Q: The target is pimeloyl-ACP methyl ester carboxylesterase.

Target sequence: MSSGHSVDVDGVRIAYDDRIPEGESAIESPPIVLVHGFASSRTNNWLDSGWYETLLEADRRVIALDCRGHGESGTPHDPAAYETDTMAKDVVALLDHLEIETADLLGYSMGGRLSLELLHTYPDRFNAGVLAGIGSATLSASDIGDAIADGLTADDPSNISNPVGRRFRTFAETTDNDLDALAACARARTPPADWEQVGEIDQPVAVVAGEDDDLVGDPEELADGFPNAEAVVVPGADHLTTVPDDRFSEGVVDFLEREGL

Starting nanobody, numbered sequentially: QVQLQESGGGLVQAGGSLRLSCAASGRISSNFDMGWFRQAPGTEREFVAAIDLRFGVTYYADSVKGRFTISIDKAKNTVYLQMNSLKPEDTAVYYCAAKEITSNLGLKEYWGQGTQVTVSS

Modelled complex:
Amino acid sequence: MSSGHSVDVDGVRIAYDDRIPEGESAIESPPIVLVHGFASSRTNNWLDSGWYETLLEADRRVIALDCRGHGESGTPHDPAAYETDTMAKDVVALLDHLEIETADLLGYSMGGRLSLELLHTYPDRFNAGVLAGIGSATLSASDIGDAIADGLTADDPSNISNPVGRRFRTFAETTDNDLDALAACARARTPPADWEQVGEIDQPVAVVAGEDDDLVGDPEELADGFPNAEAVVVPGADHLTTVPDDRFSEGVVDFLEREGL
Amino acid sequence: QVQLQESGGGLVQAGGSLRLSCAASGRISSNFDMGWFRQAPGTEREFVAAIDLRFGVTYYADSVKGRFTISIDKAKNTVYLQMNSLKPEDTAVYYCAAKEITSNLGLKEYWGQGTQVTVSS
Repeated sequence: MSSGHSVDVDGVRIAYDDRIPEGESAIESPPIVLVHGFASSRTNNWLDSGWYETLLEADRRVIALDCRGHGESGTPHDPAAYETDTMAKDVVALLDHLEIETADLLGYSMGGRLSLELLHTYPDRFNAGVLAGIGSATLSASDIGDAIADGLTADDPSNISNPVGRRFRTFAETTDNDLDALAACARARTPPADWEQVGEIDQPVAVVAGEDDDLVGDPEELADGFPNAEAVVVPGADHLTTVPDDRFSEGVVDFLEREGL
Repeated sequence: QVQLQESGGGLVQAGGSLRLSCAASGRISSNFDMGWFRQAPGTEREFVAAIDLRFGVTYYADSVKGRFTISIDKAKNTVYLQMNSLKPEDTAVYYCAAKEITSNLGLKEYWGQGTQVTVSS
């Protein structure tokens, strides 16, 4: 690992970018932490889709990590290394390393679920959160992790019989990730969020999903469970096309401006 | 709700060809995979071929690669299995399946009643 920036968290190297906008002496807004989705990376999810540029132009310091098992971060192959609280702790450890007391969160898909966890478990570290690529489905148990992992480790992808496994294998083939680490991440048990957890999150929240994102359920239903939240539906976007959609990025900037951040 | 109706089965000589059709009624979207499975007497149902409706990617069991071709006519909601160079071991009941990826990453399955394919030597 030699990309320049990393921190060690319990023996796992966590790679990250730390980007500061021009005119840094005038910046009053907190940093924003970007947490990517499963089988992606900070580069695939955020850099290549223009999110760094958008947020830097909005005068935000951008902190983007590769989650464990992804990108340039360490790649343990044991599912126990990928429990939700372990992955969430990586983000807080990164903030401690950078001496950042509080930040805003933007998480997509897996990163959205982790951001929900972060807002709940570390409420004094995060001012606001954008939970994207998730919705009411995050409140239900799903036991497809073995099917995803089986697809990721299959010798011949044309033989994968489970459609969820096939789709995740197809997506993972487009990124430069360690498939065995991704499989370990998929096998890790992620408990569903519940309404009590959601109702205890007092920070401002935006729940964002594409209109055609069939994987997430209802973003408005999820948003209604928070004391202080709104839903943003991106017209015509699906789970993948939401990420680079300008209405997503504009919605995030608008949300942060409205909340006085 | 999706209902599936297979057609095109029958008796054919080894080396011959058949084309199976599967007409789907109800809403079929990009979150579905459509495919074919088969079951010979005394065996478990086995995967034959599938097509991913989001990306159009096709998948085949090793035993049928190069001989069978799956395709879809989206306007007719109909999936086809072109079976060439048929062998006696291809004899089975062929089932059409539609598998919907649901909002909780679950899988909801719809199955046809099956159509018999018999390949004589």

A: Every structure and effect on binding described here comes from computation, not from an experiment.

Q: What does N31Y/Y59Q do?

A: The binder's Asn31, in CDR1, rests against the target's Asp214. Its Tyr59, in CDR2, lies on the target's Ser158 and Arg166 and hydrogen-bonds to Thr170. The variant ranks lower than the start and has no reliable pose. Losing the ring at 59 may cost packing, but either edit could be responsible.

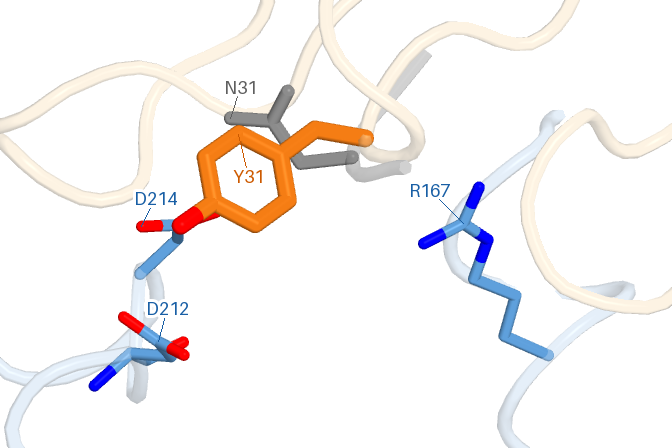
N31Y overlaid on the earlier pose near the target's Arg167, Asp212 and Asp214, with the old side chain gray, the new one orange and target residues blue. These views use one predicted model apiece and draw its polar contacts as dashes; only those that persist from model to model count as bonds in the text.

Q: How about S30H/F32M?

A: Ser30 and Phe32 of CDR1 both make backbone hydrogen bonds to the target's Arg167. This pair ranks lower, with an uncertain placement. New side chains could disturb those bonds by reshaping the loop.

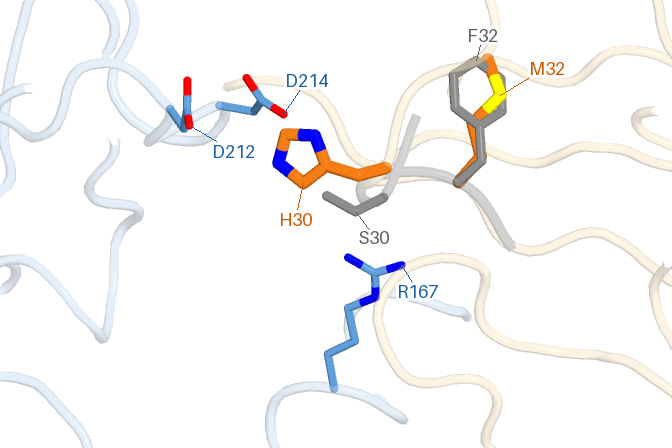
S30H/F32M overlaid on the earlier pose, beside the target's Arg167, Asp212 and Asp214.

Q: And I101V/S103F, in CDR3?

A: Ile101 sits against the target's Pro163, Val164 and Arg167, while Ser103 only grazes its Asp214, Leu215 and Gly217. The result ranks lower, and no dependable pose emerges. Valine may fill the space less fully.

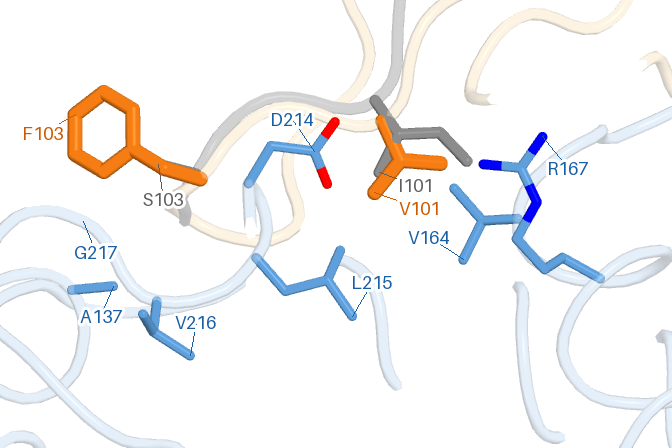
I101V/S103F with the target's Val164, Arg167, Asp214 and Leu215.

Q: What about I101F/S103G?

A: The same isoleucine packing and faint serine contacts are at stake. It too ranks lower, without a settled pose. Position 101 may need isoleucine's shape, though both variants also alter 103.

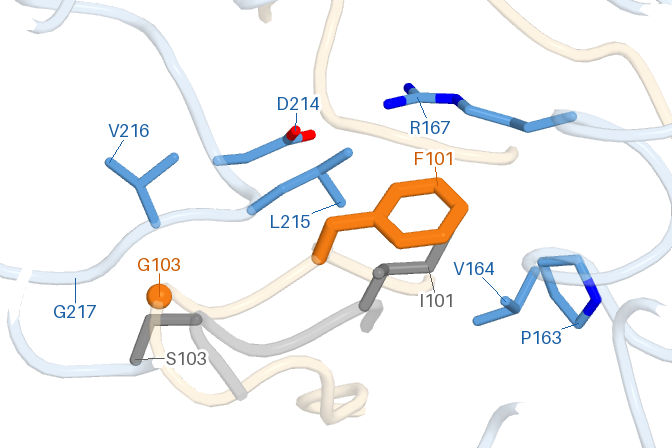
I101F/S103G with the target's Pro163, Val164, Arg167 and Leu215.

Q: What happens with N31K/D52N?

A: Asn31 touches the target's Asp214, and Asp52 in CDR2 forms a salt bridge with its Arg167. The variant ranks far lower and cannot be placed reliably. Removing an acid and adding a lysine near that arginine plausibly spoils the charge match.

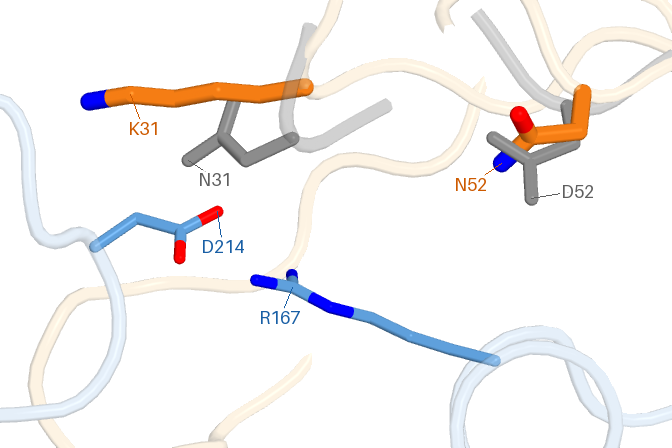
N31K/D52N near the target's Arg167 and Asp214.

Q: How does N31Y/L105I fare?

A: Asn31 meets the target's Asp214, and CDR3's Leu105 nestles against its Ile144 and Leu215. It ranks lower. The pose is too uncertain for contacts to explain why.

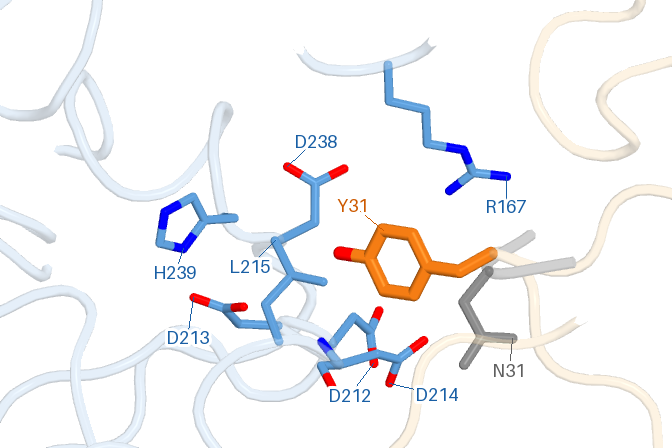
N31Y overlaid on the earlier pose, near the target's Asp212, Asp214 and His239.

Q: What of R54L/Y59F?

A: Arg54 in CDR2 forms a salt bridge with the target's Asp238 but sits close to its like-charged Arg167. Tyr59 contacts the target's Ser158, Arg166 and Thr170. This variant ranks far higher and becomes the best design so far.

Leu54 packs against the target's Arg167 and Leu240, and Phe59 against its Pro157 and Arg166. The binder's Phe55, Val57 and Leu105 gain contacts with the target's Phe171, Thr170 and Val164, respectively. Several contacts with Arg167 disappear, including a salt bridge from the binder's Asp33. Relieved repulsion and added nonpolar packing probably outweigh these losses, though neither edit is tested alone.

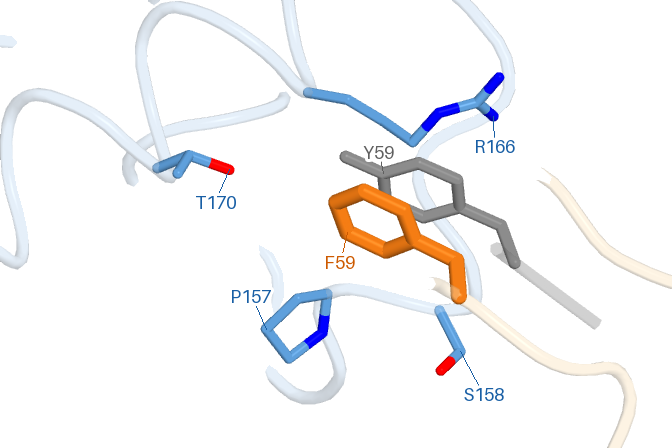
Y59F among the target's Pro157, Ser158, Arg166 and Thr170.

Q: On that design, what does L53M/L107F do?

A: CDR2's Leu53 only brushes the target's Arg167, while CDR3's Leu107 covers its Pro163 and Val164. The pair ranks lower. Met53 stays peripheral, and Phe107 keeps only Pro163. The binder's Leu105 also loses Val164, and its Asn104 loses a hydrogen bond to the target's Ala141, suggesting that the ring shifts CDR3.

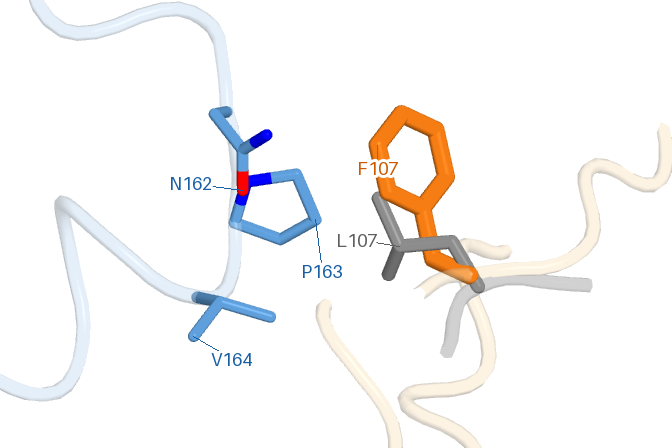
L107F beside the target's Asn162, Pro163 and Val164.

Q: And R27S/N104S?

A: Arg27 in CDR1 forms a salt bridge with the target's Asp212. Asn104 in CDR3 touches the target's Ser142 and hydrogen-bonds to the backbones of Ala141 and Leu215. The variant ranks lower than the best design so far. Ser27 makes no lasting contact, and Ser104 has just a backbone hydrogen bond to Ser142. A regained salt bridge from the binder's Lys65 to the target's Asp156 apparently cannot compensate.

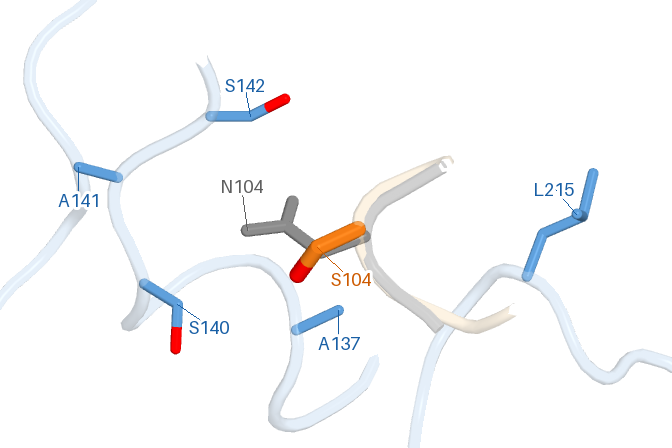
N104S near the target's Ser140, Ala141, Ser142 and Leu215.

Q: What comes of S103R/L105Y?

A: Ser103 now shares a backbone hydrogen bond with the target's Asp214, and Leu105 contacts its Ile144, Val164, Phe168 and Leu215. The variant ranks higher, so both edits carry forward. Arg103 hydrogen-bonds to the backbone of the target's Ser136 and lies along Ala137 and Gly217. Tyr105 keeps all four hydrophobic partners. The binder's Ile101 gains the target's Pro163, while its Asn104 loses Ser142. Longer reach at 103 or fuller packing at 105 could explain the gain.

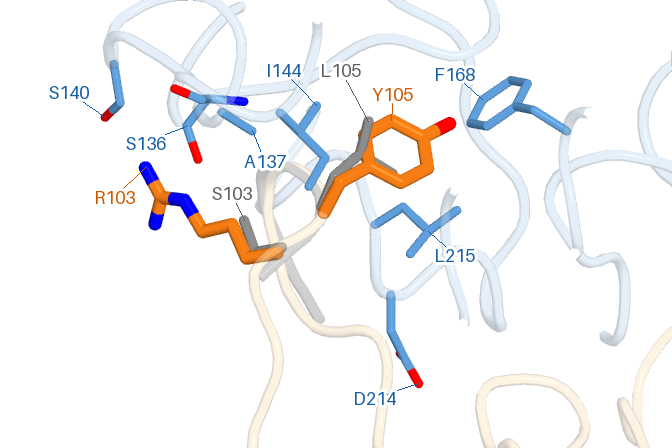
S103R/L105Y with the target's Ser136, Ala137, Ile144, Phe168 and Leu215.

Q: How about L53F/L107M?

A: Leu53 has little contact with the target's Arg167, and Leu107 spans its Pro163 and Val164. This combination ranks far lower. Phe53 remains marginal and Met107 loses Val164, although the binder's Phe32 and Asp52 regain contacts with Arg167. Leucine seems to fit 107 better, but the contacts do not explain so large a drop.

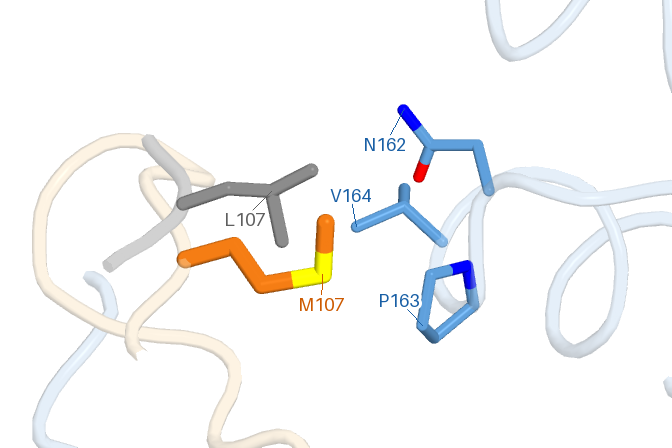
L107M beside the target's Asn162, Pro163 and Val164.

Q: What does F32Q/L107F give?

A: Phe32 now scarcely reaches the target's Arg167, and Leu107 still lies on its Pro163 and Val164. The variant ranks far lower, with no trustworthy pose. Phenylalanine may again fit poorly at 107, and Phe32 may help support CDR1.

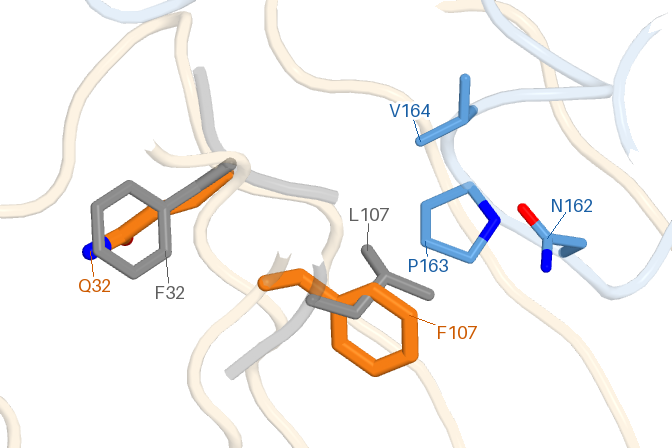
F32Q/L107F with the target's Asn162, Pro163 and Val164.

Q: And D33E/R103Y?

A: Asp33 in CDR1 touches the target's Pro163 and forms a salt bridge with Arg166. Arg103 contacts the target's Ser136, Ala137 and Gly217. Ranking higher, this becomes the best design so far. Glu33 keeps both contacts, and Tyr103 keeps Ala137 and Gly217 but gives up the Ser136 bond. The binder's Ile101 and Asn104 also shed contacts, so the gain has no obvious source. Glutamate may reach Arg166 more comfortably, or the ring may lie better on this surface.

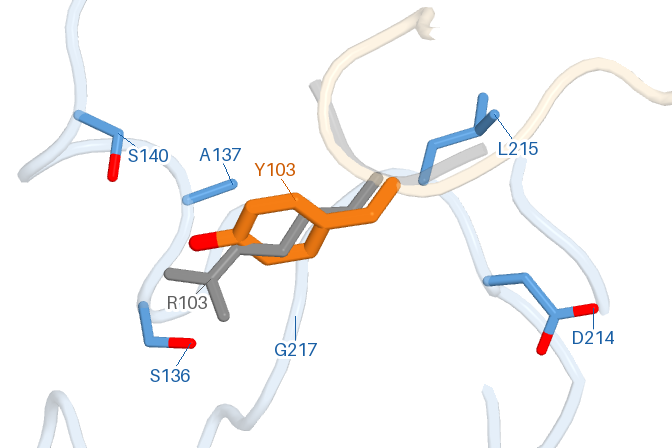
R103Y near the target's Ser136, Ala137, Leu215 and Gly217.

Q: What happens with F32S/L54A?

A: Phe32 skims the target's Arg167, while Leu54 presses against Arg167 and Leu240. The pair ranks lower. Ser32 and Ala54 both make only faint contact with Arg167. Alanine is probably too short to supply leucine's packing.

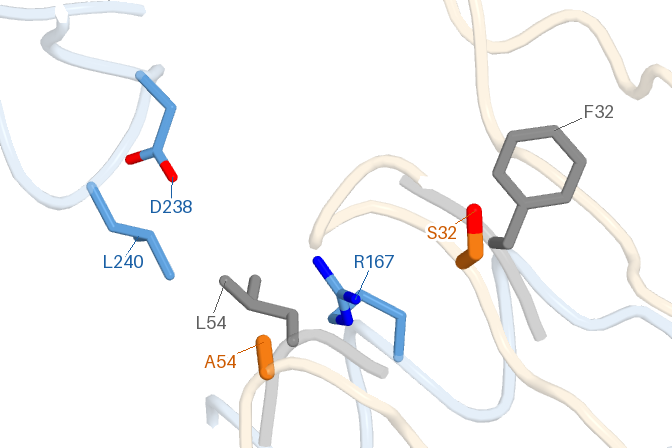
F32S/L54A with the target's Arg167, Asp238 and Leu240.

Q: And S30A/E33T?

A: Ser30's backbone hydrogen-bonds to the target's Arg167, and Glu33 engages its Pro163 and Arg166. This one ranks lower. Ala30 preserves the backbone bond, but Thr33 hardly reaches either partner, making the lost salt bridge the likelier cause.

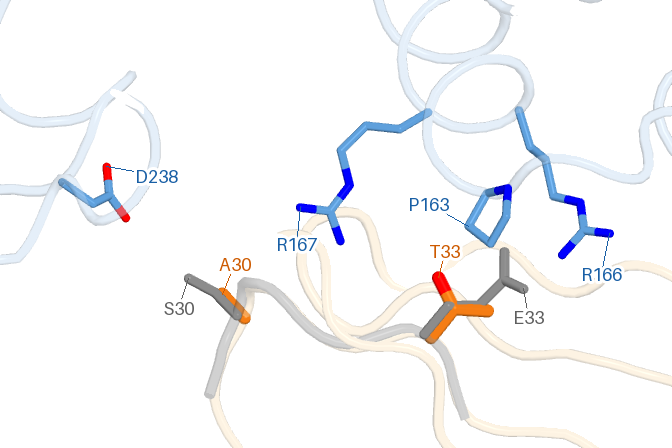
S30A/E33T near the target's Pro163, Arg166 and Arg167.

Q: Which design is best overall?

A: The one carrying D33E/R54L/Y59F/S103Y/L105Y. It ranks far higher than the start, and its predicted interface is confident.

Its sequence is: QVQLQESGGGLVQAGGSLRLSCAASGRISSNFEMGWFRQAPGTEREFVAAIDLLFGVTFYADSVKGRFTISIDKAKNTVYLQMNSLKPEDTAVYYCAAKEITYNYGLKEYWGQGTQVTVSS

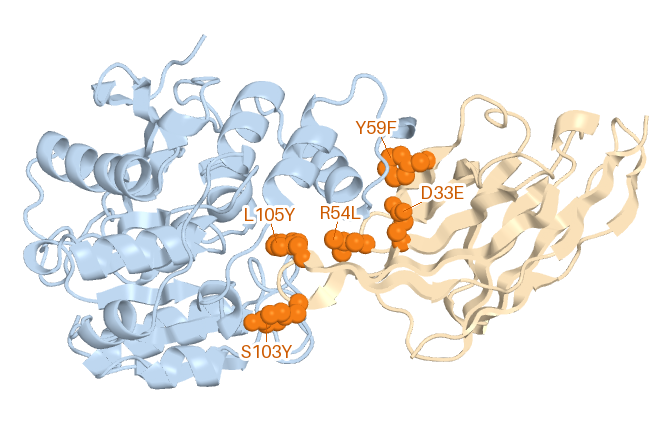
The final complex, with the target pale blue, the binder pale orange and side chains that differ from the start as orange spheres.

Q: What does this target want from a binder?

A: The predictions favor acids at binder positions 33 and 52, facing the target's Arg166 and Arg167, with nonpolar packing around them. That means leucine at 54 against the target's Arg167 and Leu240, phenylalanine at 55 against its Thr170 and Phe171, and phenylalanine at 59 against its Pro157 and Arg166.

In CDR3, they favor Ile101 and Leu107 over the target's Val164, and Tyr105 in the hydrophobic patch formed by its Ile144, Val164, Phe168 and Leu215. The binder's Tyr103 covers the target's Ala137 and Gly217, its Asn104 supplies hydrogen bonds to the target backbone, and its Arg27 pairs with a nearby target acid, Asp214 in the final model.

They argue against positive charge beside the target's Arg167, removing either binder acid, shortening the side chain at 54 or 104, and replacing Asn31, Phe32, Ile101 or Leu107 in the binder. Because every variant pairs two edits, each single-position preference remains an inference.